# Editing a nanobody against the chemotaxis kinase CheA

The starting design is a nanobody that sits on a mostly helical patch of the bacterial chemotaxis histidine kinase CheA, making contact through CDR2 and CDR3.

Target sequence: MTNENIKIIFAEDDDLTREMYSVKFHIDGFDIVSVRSGKEALKSIENRIPDVIVSDIVMPDGDGLFLLEKVKDKSETKKIPFIVLTNLFSDEDKKEALALGADEYLVKADTTPKNLVEKVKNIIKNK

Starting binder: QVQLQESGGGLVAAGGSLRLSCAASGNLSDLKAIGWYRQAPGKERELVASIIYGVIIIYADSVKGRFTISRDNAKNTVYLAMASLKPEDTAVYYCAASDDDNFNPLKINPDTYNYWGQGTQVTVSS

Computed backbone of the complex, before any changes:
């Protein structure tokens, strides 16, 4: 098991939710950086390009759609797989995220930490 | 199969303390979660405290600062230290655990736990 070189940025403002997902990635051997906002995520990306970005939509100080637009605007980052993980259910929210270039749209109610890890593994494997 | 056995319940005066124990068969490190739920008469089971992935500790808001969950891996035992007890804490306290790889720690309802003890009564007199 050698996930050590797989780098993930995870943006989520709720402390407990962030810790629950992040601990599962740590246990499974990923190099995960967890942040509370889209602006923090952009700073982290500038320091080190991740293999995958996972982000909630609703966050203070730069939400997930803000982050998605910034990532897709730059040639250095636009090809990084971007997974939305959110509580928002509506088809309109999903359509908007996909139109902006999100690679996956996952609802937290349907996505355990184990499920998210498997989605990340699959998206990396297919690229 | 994991078997859970609670002990340490009883009658205590308001403001008093109790320590509950939950002895588990098997190895605590194999569990995704282990902790405590309680059920007052006519109420649904509610989370009290849980240890998740061996490192994350959750408390219900109503017990924060008064209750402490801990574990002893050598004895395969989880403890709930209860202080400053109130009549509202009167309930049957259940030890609960999950070893399911698909365990969802973001759901606090009791359905996410697949092993349960028989329960121990805690009664807090005013």
């Amino acid at each position: 098991m050698t996930n050590e070189n797989i780098k993930i940025i995870f943006a989520e403002d709720d402390d407990l939710t962030r810790e629950m997902y992040s601990v599962k990635f740590h246990i499974d051997g990923f190099d995960i950086v967890s942040v509370r906002s889209g602006k923090e995520a952009l700073k982290s990306i500038e320091n080190r390009i991740p293999d995958v970005i996972v982000s909630d939509i609703v966050m203070p100080d730069g939400d997930g759609l803000f982050l998605l637009e910034k990532v897709k605007d730059k040639s250095e980052t636009k090809k990084i797989p971007f997974i939305v993980l959110t509580n928002l259910f509506s088809d309109e929210d999903k359509k908007e995220a996909l139109a902006l270039g999100a690679d996956e749209y996952l609802v937290k109610a349907d996505t355990t930490p184990k499920n998210l890890v498997e989605k990340v593994k699959n998206i990396i494997k297919n690229k | 199969q994991v078997q859970l056995q609670e002990s340490g319940g009883g009658l205590v005066a308001a403001g008093g303390s109790l320590r509950l124990s939950c002895a588990a068969s098997g190895n605590l490190s194999d569990l995704k979660a282990i902790g405590w739920y309680r059920q007052a008469p006519g109420k649904e089971r509610e989370l009290v405290a849980s240890i998740i992935y061996g490192v994350i500790i959750i408390y219900a808001d109503s017990v924060k600062g008064r209750f402490t969950i801990s574990r002893d891996n050598a004895k395969n035992t989880v403890y709930l230290a209860m202080a400053s007890l109130k009549p509202e804490d009167t309930a049957v306290y259940y030890c609960a655990a999950s070893d399911d790889d698909n365990f969802n720690p973001l759901k606090i309802n009791p359905d996410t736990y697949n092993y349960w003890g028989q329960g121990t009564q805690v009664t807090v007199s005013s």

Numbering runs sequentially along each chain, not by an antibody scheme. All structures and binding outcomes here are computed, and none has been checked by experiment.

In CDR2, Tyr53 lies against target Val23, Lys24 and Ile27, while binder Val55, Ile56 and Ile58 together cover target Leu16, Glu19, Met20 and Val23. In CDR3, Asp101 forms a salt bridge with target Lys114, and Asn104 rests on target Thr112. Binder Pro105 meets target Met20 and Pro113, and Leu106 tucks against target Thr17, Met20 and Tyr21. This design is the first baseline, meaning the best so far.

## Asp101→Gly

This design models Asp101→Gly, which appears to impair binding severely. The aspartate pairs with target Lys114, and with glycine no reliable binding position emerges. Losing the charge and loosening the loop could both contribute. Asp101 stays.

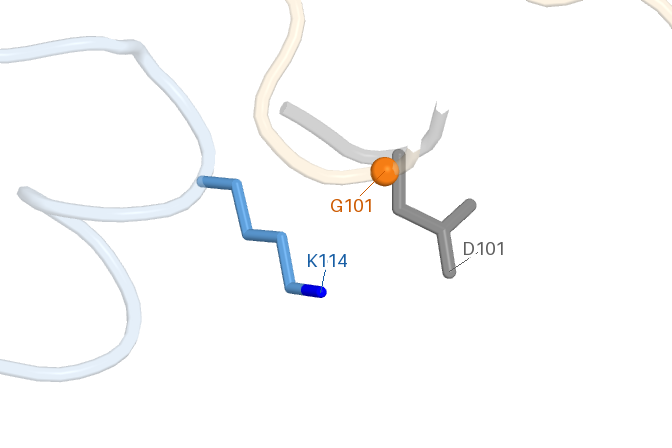
Asp101→Gly is shown near target Lys114, with the old side chain gray, the new residue orange and target residues blue. Only one of the repeated predictions is pictured each time, with dashes for its possible hydrogen bonds; only those that persist from model to model count as bonds in the text.

## Leu31→Phe, Asn102→Asp and Lys107→Tyr

Together, Leu31→Phe, Asn102→Asp and Lys107→Tyr are predicted to make a better binder than the baseline. Position 31 has no consistent target contact either way. Asn102 only grazes the target, whereas Asp102 hydrogen-bonds to target Thr112 and Asn115. Tyr107 settles against target Ala109, which the lysine hardly reaches.

Elsewhere, binder Asp101 gains a salt bridge to target Lys24, and Asn104 a hydrogen bond to the backbone of target Lys108. A stronger hydrogen-bond acceptor and a broad ring may seat CDR3 better, though no edit can be credited alone. All three carry forward.

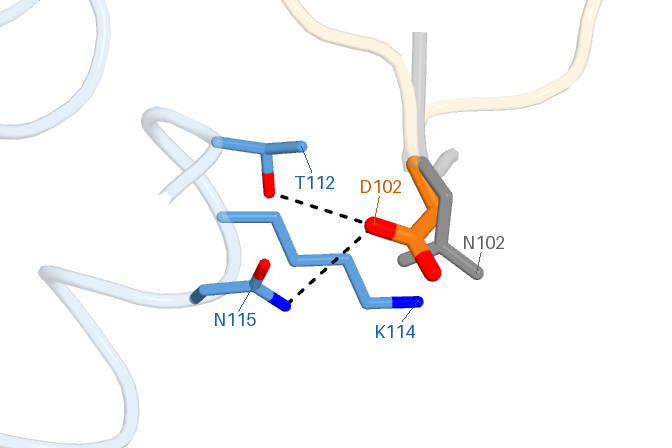
Asn102→Asp is shown with target Thr112, Lys114 and Asn115.

## Asp102→Glu, Phe103→Val and Tyr107→Leu

Following Asp102→Glu, Phe103→Val and Tyr107→Leu, the nanobody is expected to bind far less tightly. It has no convincing placement. Glutamate may overshoot the hydrogen bonds to target Thr112 and Asn115, and leucine replaces the ring on target Ala109. Binder Phe103 only brushes the target but might shape the loop. The baseline stands.

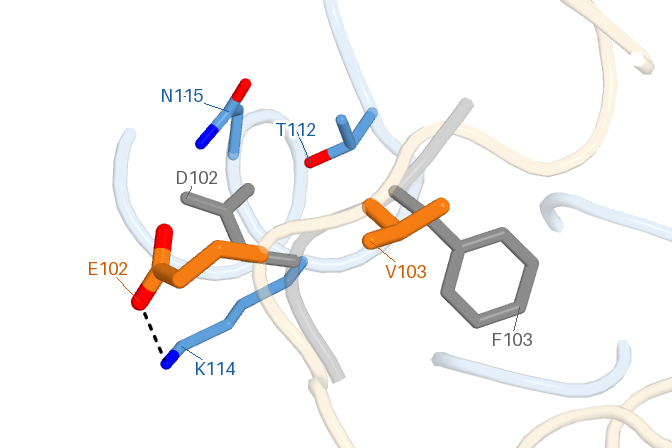
Asp102→Glu and Phe103→Val are shown with target Thr112, Lys114 and Asn115.

## Tyr53→Met, Ile58→Asp and Asp101→Trp

The predicted outcome for Tyr53→Met, Ile58→Asp and Asp101→Trp is a large loss against the baseline. There, Tyr53 covers target Val23, Lys24, Ile27 and Pro113, and Ile58 touches target Met20. The edits remove that ring, put a charge beside a nonpolar surface and eliminate the partner of target Lys24. Any of these could explain why no dependable complex emerges, and none is kept.

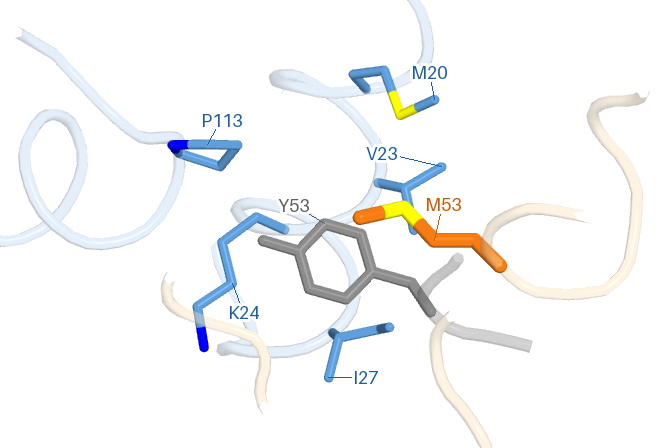
Tyr53→Met is shown with target Met20, Val23, Lys24, Ile27 and Pro113.

## Leu106→Tyr

Following Leu106→Tyr, the modeled complex is less stable. Leucine fits against target Thr17 and Met20, while tyrosine lies against target Asn87 and Lys108 instead. The ring is probably too large for the original spot, and its new contacts do not seem to compensate. Leu106 stays.

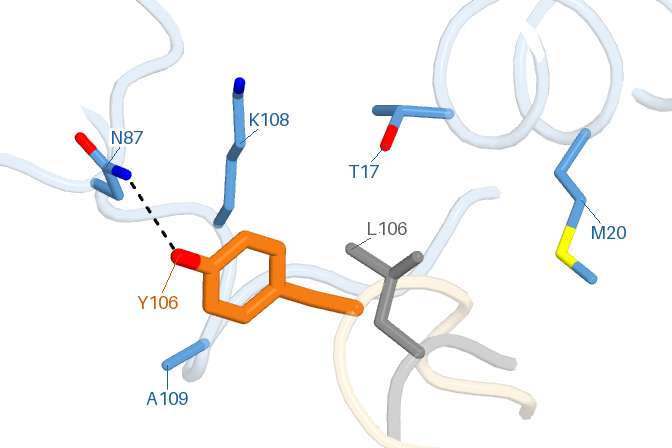
Leu106→Tyr is shown with target Thr17, Met20, Asn87, Lys108 and Ala109.

## Tyr53→Phe, Asp101→Ala and Leu106→Val

If Tyr53→Phe, Asp101→Ala and Leu106→Val are introduced, the computed verdict is severe impairment. The binder's placement becomes uncertain. Phenylalanine keeps the ring, but alanine cannot pair with target Lys24, and valine has less reach toward target Thr17 and Met20. The earlier glycine result makes the loss of Asp101 a suspect, although it is not isolated here. The edits are dropped.

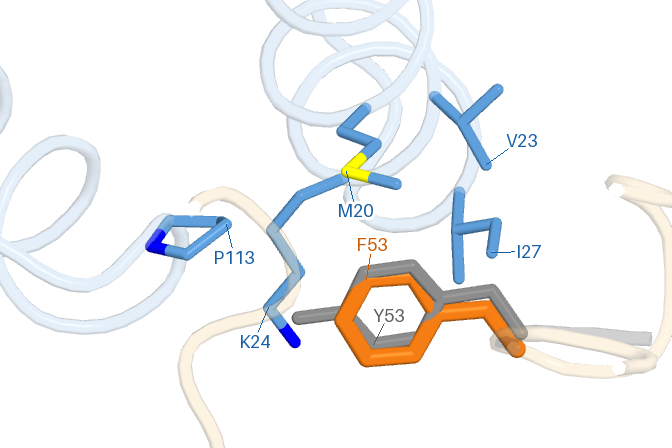
Tyr53→Phe is shown with target Met20, Val23, Lys24, Ile27 and Pro113.

## Tyr107→His

Here the modeled edit is Tyr107→His, and it appears to weaken binding. Histidine still contacts target Ala109, and binder Asn104 picks up target Thr112. However, three links disappear: Asp101 to target Lys24, Asp102 to target Thr112, and Asn104 to the target Lys108 backbone. Tyrosine may therefore help position the whole loop, and it remains in the baseline.

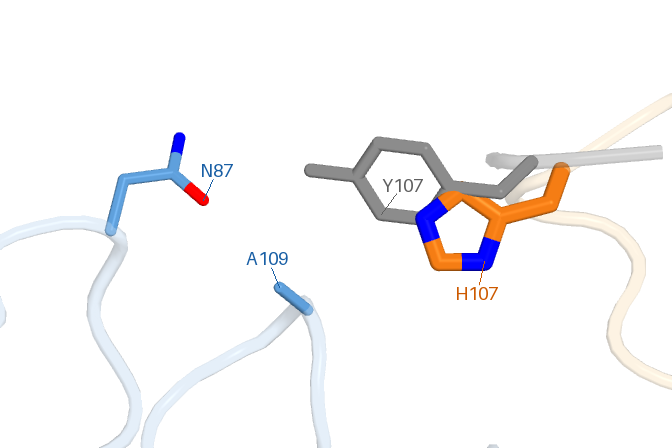
Tyr107→His is shown with target Asn87 and Ala109.

## Tyr53→Met, Val55→Phe and Pro105→Ile

The combination of Tyr53→Met, Val55→Phe and Pro105→Ile is predicted to leave the binder far inferior to the baseline. Without a trustworthy bound structure, the old contacts offer the only clues. Position 53 loses its flat packing face, phenylalanine may crowd target Val23, and isoleucine removes the rigid proline resting on target Met20 and Pro113. Nothing carries forward.

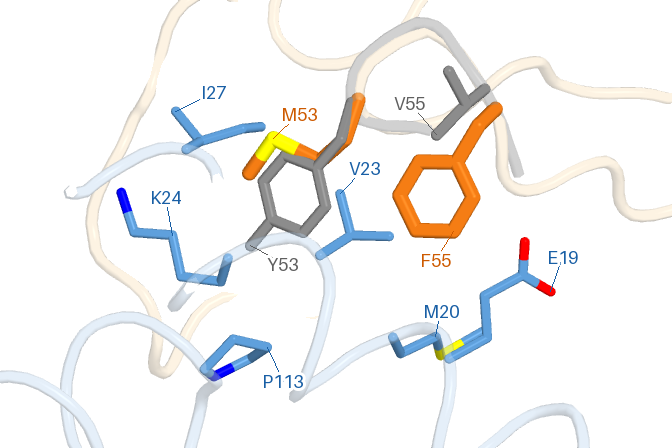
Tyr53→Met and Val55→Phe, overlaid on the baseline's pose, are shown with target Glu19, Met20, Val23, Lys24, Ile27 and Pro113.

## Lys32→Tyr

With Lys32→Tyr, the nanobody is expected to bind more tightly. Neither side chain at this CDR1 position holds a lasting target contact. Binder Asp101, however, now lies against target Lys24 and regains its salt bridge to target Lys114, so it pairs with both. Removing a positive charge from the binder may leave that aspartate freer to engage them. Tyr32 joins the baseline.

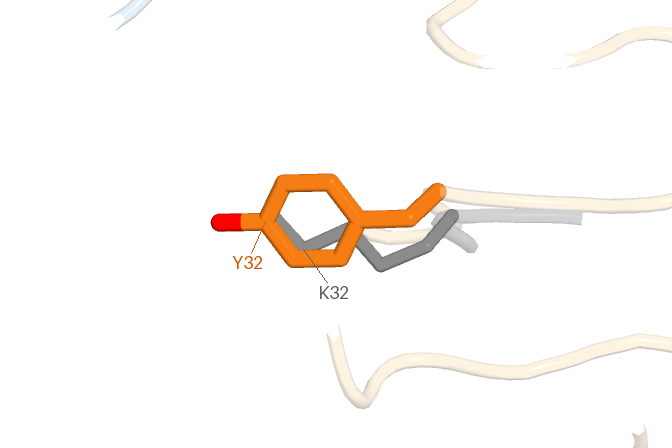
Lys32→Tyr is shown with no target residue close enough to draw.

## Val55→Asn, Phe103→Lys and Pro105→Gly

Against the baseline, Val55→Asn, Phe103→Lys and Pro105→Gly give a large predicted loss. No clear binding mode remains. Asparagine brings a polar group to target Val23, lysine adds positive charge near a lysine-bearing surface, and glycine gives up proline's stiffness and its packing with target Met20 and Pro113. Their effects cannot be separated, and all are discarded.

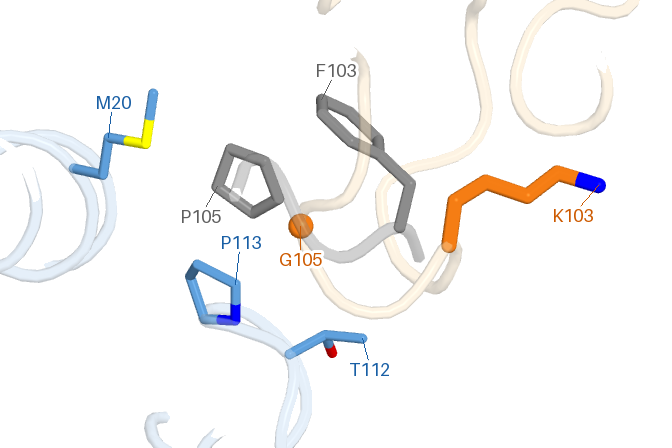
Pro105→Gly and Phe103→Lys, overlaid on the baseline's pose, are shown with target Met20, Thr112 and Pro113.

## Tyr53→Gln, Asp101→Glu and Phe103→Tyr

After Tyr53→Gln, Asp101→Glu and Phe103→Tyr, the complex is predicted to be much less stable. Its geometry is unresolved. Glutamate keeps the charge but may be too long to pair with both target Lys24 and Lys114. Losing the ring over target Val23 and Ile27 could equally be responsible, and the added hydroxyl at binder position 103 may contribute. The baseline is unchanged.

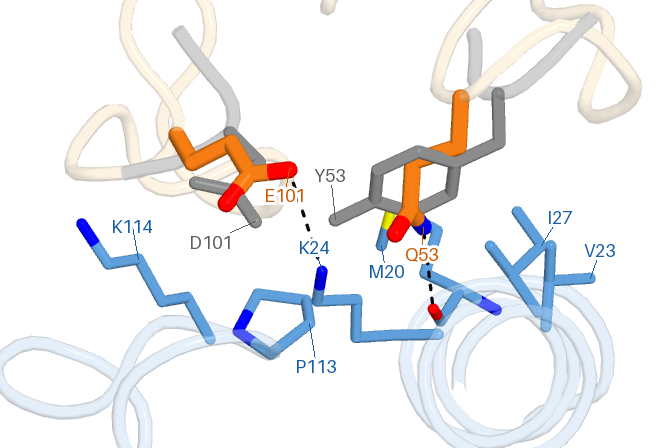
Tyr53→Gln and Asp101→Glu are shown with target Met20, Val23, Lys24, Ile27, Pro113 and Lys114.

## Ile58→Leu, Asn104→Ser and Leu106→Asp

With Ile58→Leu, Asn104→Ser and Leu106→Asp, the computed verdict is much poorer binding. The nanobody no longer docks convincingly. Aspartate would bring a charge into leucine's place against target Thr17 and Met20, which is probably costly. Serine may fall short of the target Lys108 backbone, and the altered branching at position 58 may change its fit on target Met20. None is retained.

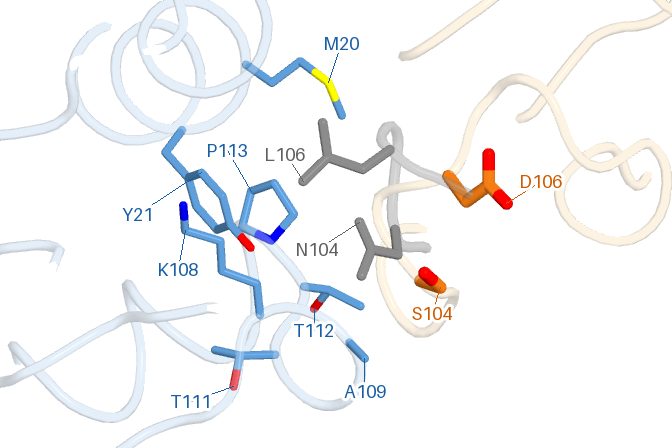
Asn104→Ser and Leu106→Asp are shown with target residues including Met20, Tyr21, Lys108 and Thr112.

## Val55→Leu, Phe103→Met and Asn104→Gln

This design models Val55→Leu, Phe103→Met and Asn104→Gln, which appear to impair binding greatly. Each edit keeps the broad chemical character, yet no credible complex results. Extra length could disturb the fit against target Val23 or the hydrogen bond to target Lys108, and methionine may support the loop differently from a ring. The baseline holds.

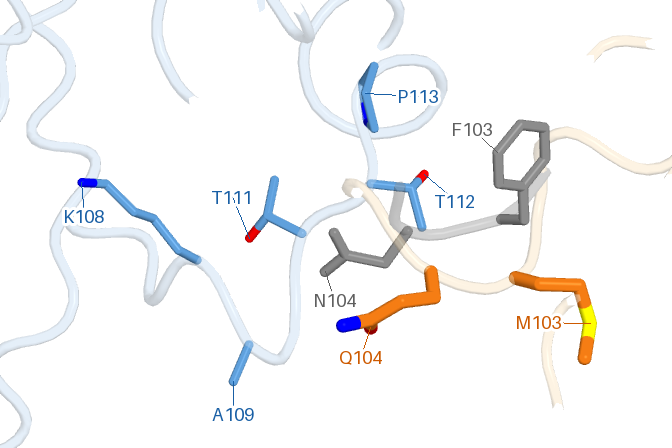
Asn104→Gln and Phe103→Met are shown with target Lys108, Ala109, Thr111, Thr112 and Pro113.

## Asn104→Tyr

On its own, Asn104→Tyr is predicted to make the binder inferior to the baseline. The hydrogen bond to the target Lys108 backbone gives way to packing against target Thr111 and Thr112. A short, well-placed amide seems worth more here than added surface, so Asn104 stays.

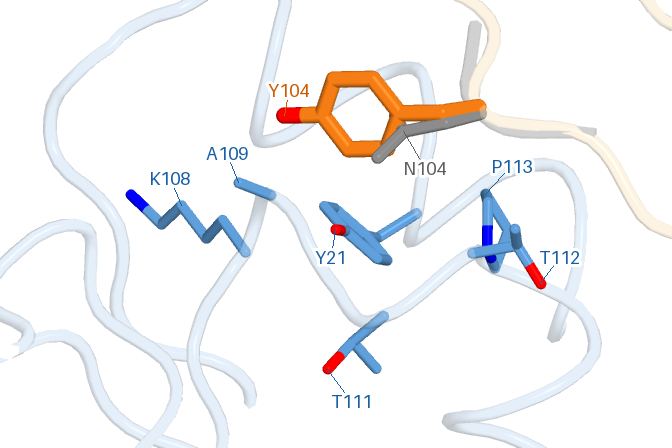
Asn104→Tyr is shown with target residues including Lys108, Thr111 and Thr112.

## Ala33→Leu

Following Ala33→Leu, the nanobody is expected to bind more tightly. This CDR1 position has no consistent target contact before or after, while binder Ile58 shifts from target Met20 to Leu16. The contacts do not explain the gain, although leucine might improve packing within the binder. The edit is kept.

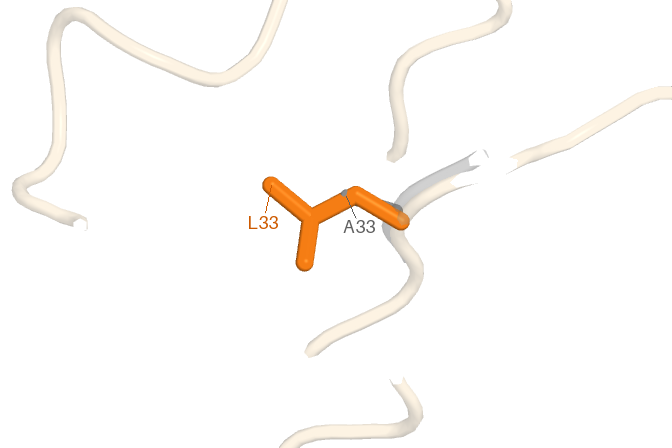
Ala33→Leu is shown with no target residue near enough to draw.

## What this target wants from a binder

The best design carries Leu31→Phe, Lys32→Tyr, Ala33→Leu, Asn102→Asp and Lys107→Tyr. It is predicted to bind far better than the start, with moderate confidence in the modeled interface.

Final binder: QVQLQESGGGLVAAGGSLRLSCAASGNLSDFYLIGWYRQAPGKERELVASIIYGVIIIYADSVKGRFTISRDNAKNTVYLAMASLKPEDTAVYYCAASDDDDFNPLYINPDTYNYWGQGTQVTVSS

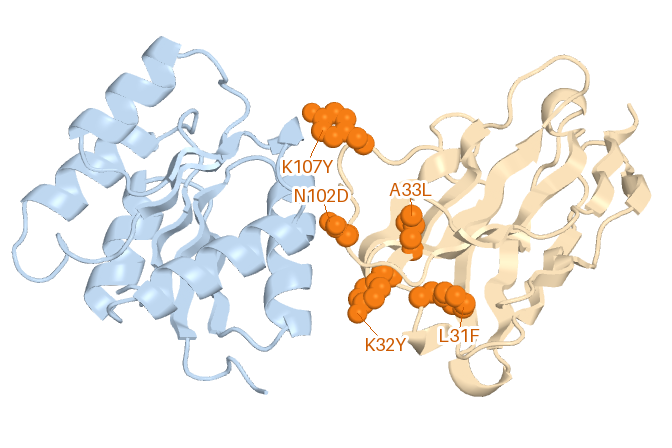
The final complex shows the target in pale blue and the binder in pale orange, with side chains changed from the start as orange spheres.

The predictions favor a largely nonpolar cover for the target helix running from Leu16 to Ile27. The binder supplies it with aromatic Tyr53, aliphatic Val55, Ile56, Ile58 and Leu106, and rigid Pro105. Support for the CDR2 residues and Pro105 comes only from contacts or combined edits.

They also favor short polar side chains in CDR3: Asp101 between target Lys24 and Lys114, Asp102 at target Thr112, and Asn104 at the target Lys108 backbone. Tyr107 suits target Ala109 better than histidine does, while binder Tyr32 and Leu33 appear to help indirectly.

The predictions argue against stripping the side chain from Asp101 or putting a bulky ring at binder position 104 or 106. They also disfavor replacing several established contact residues at once, even when each edit looks conservative.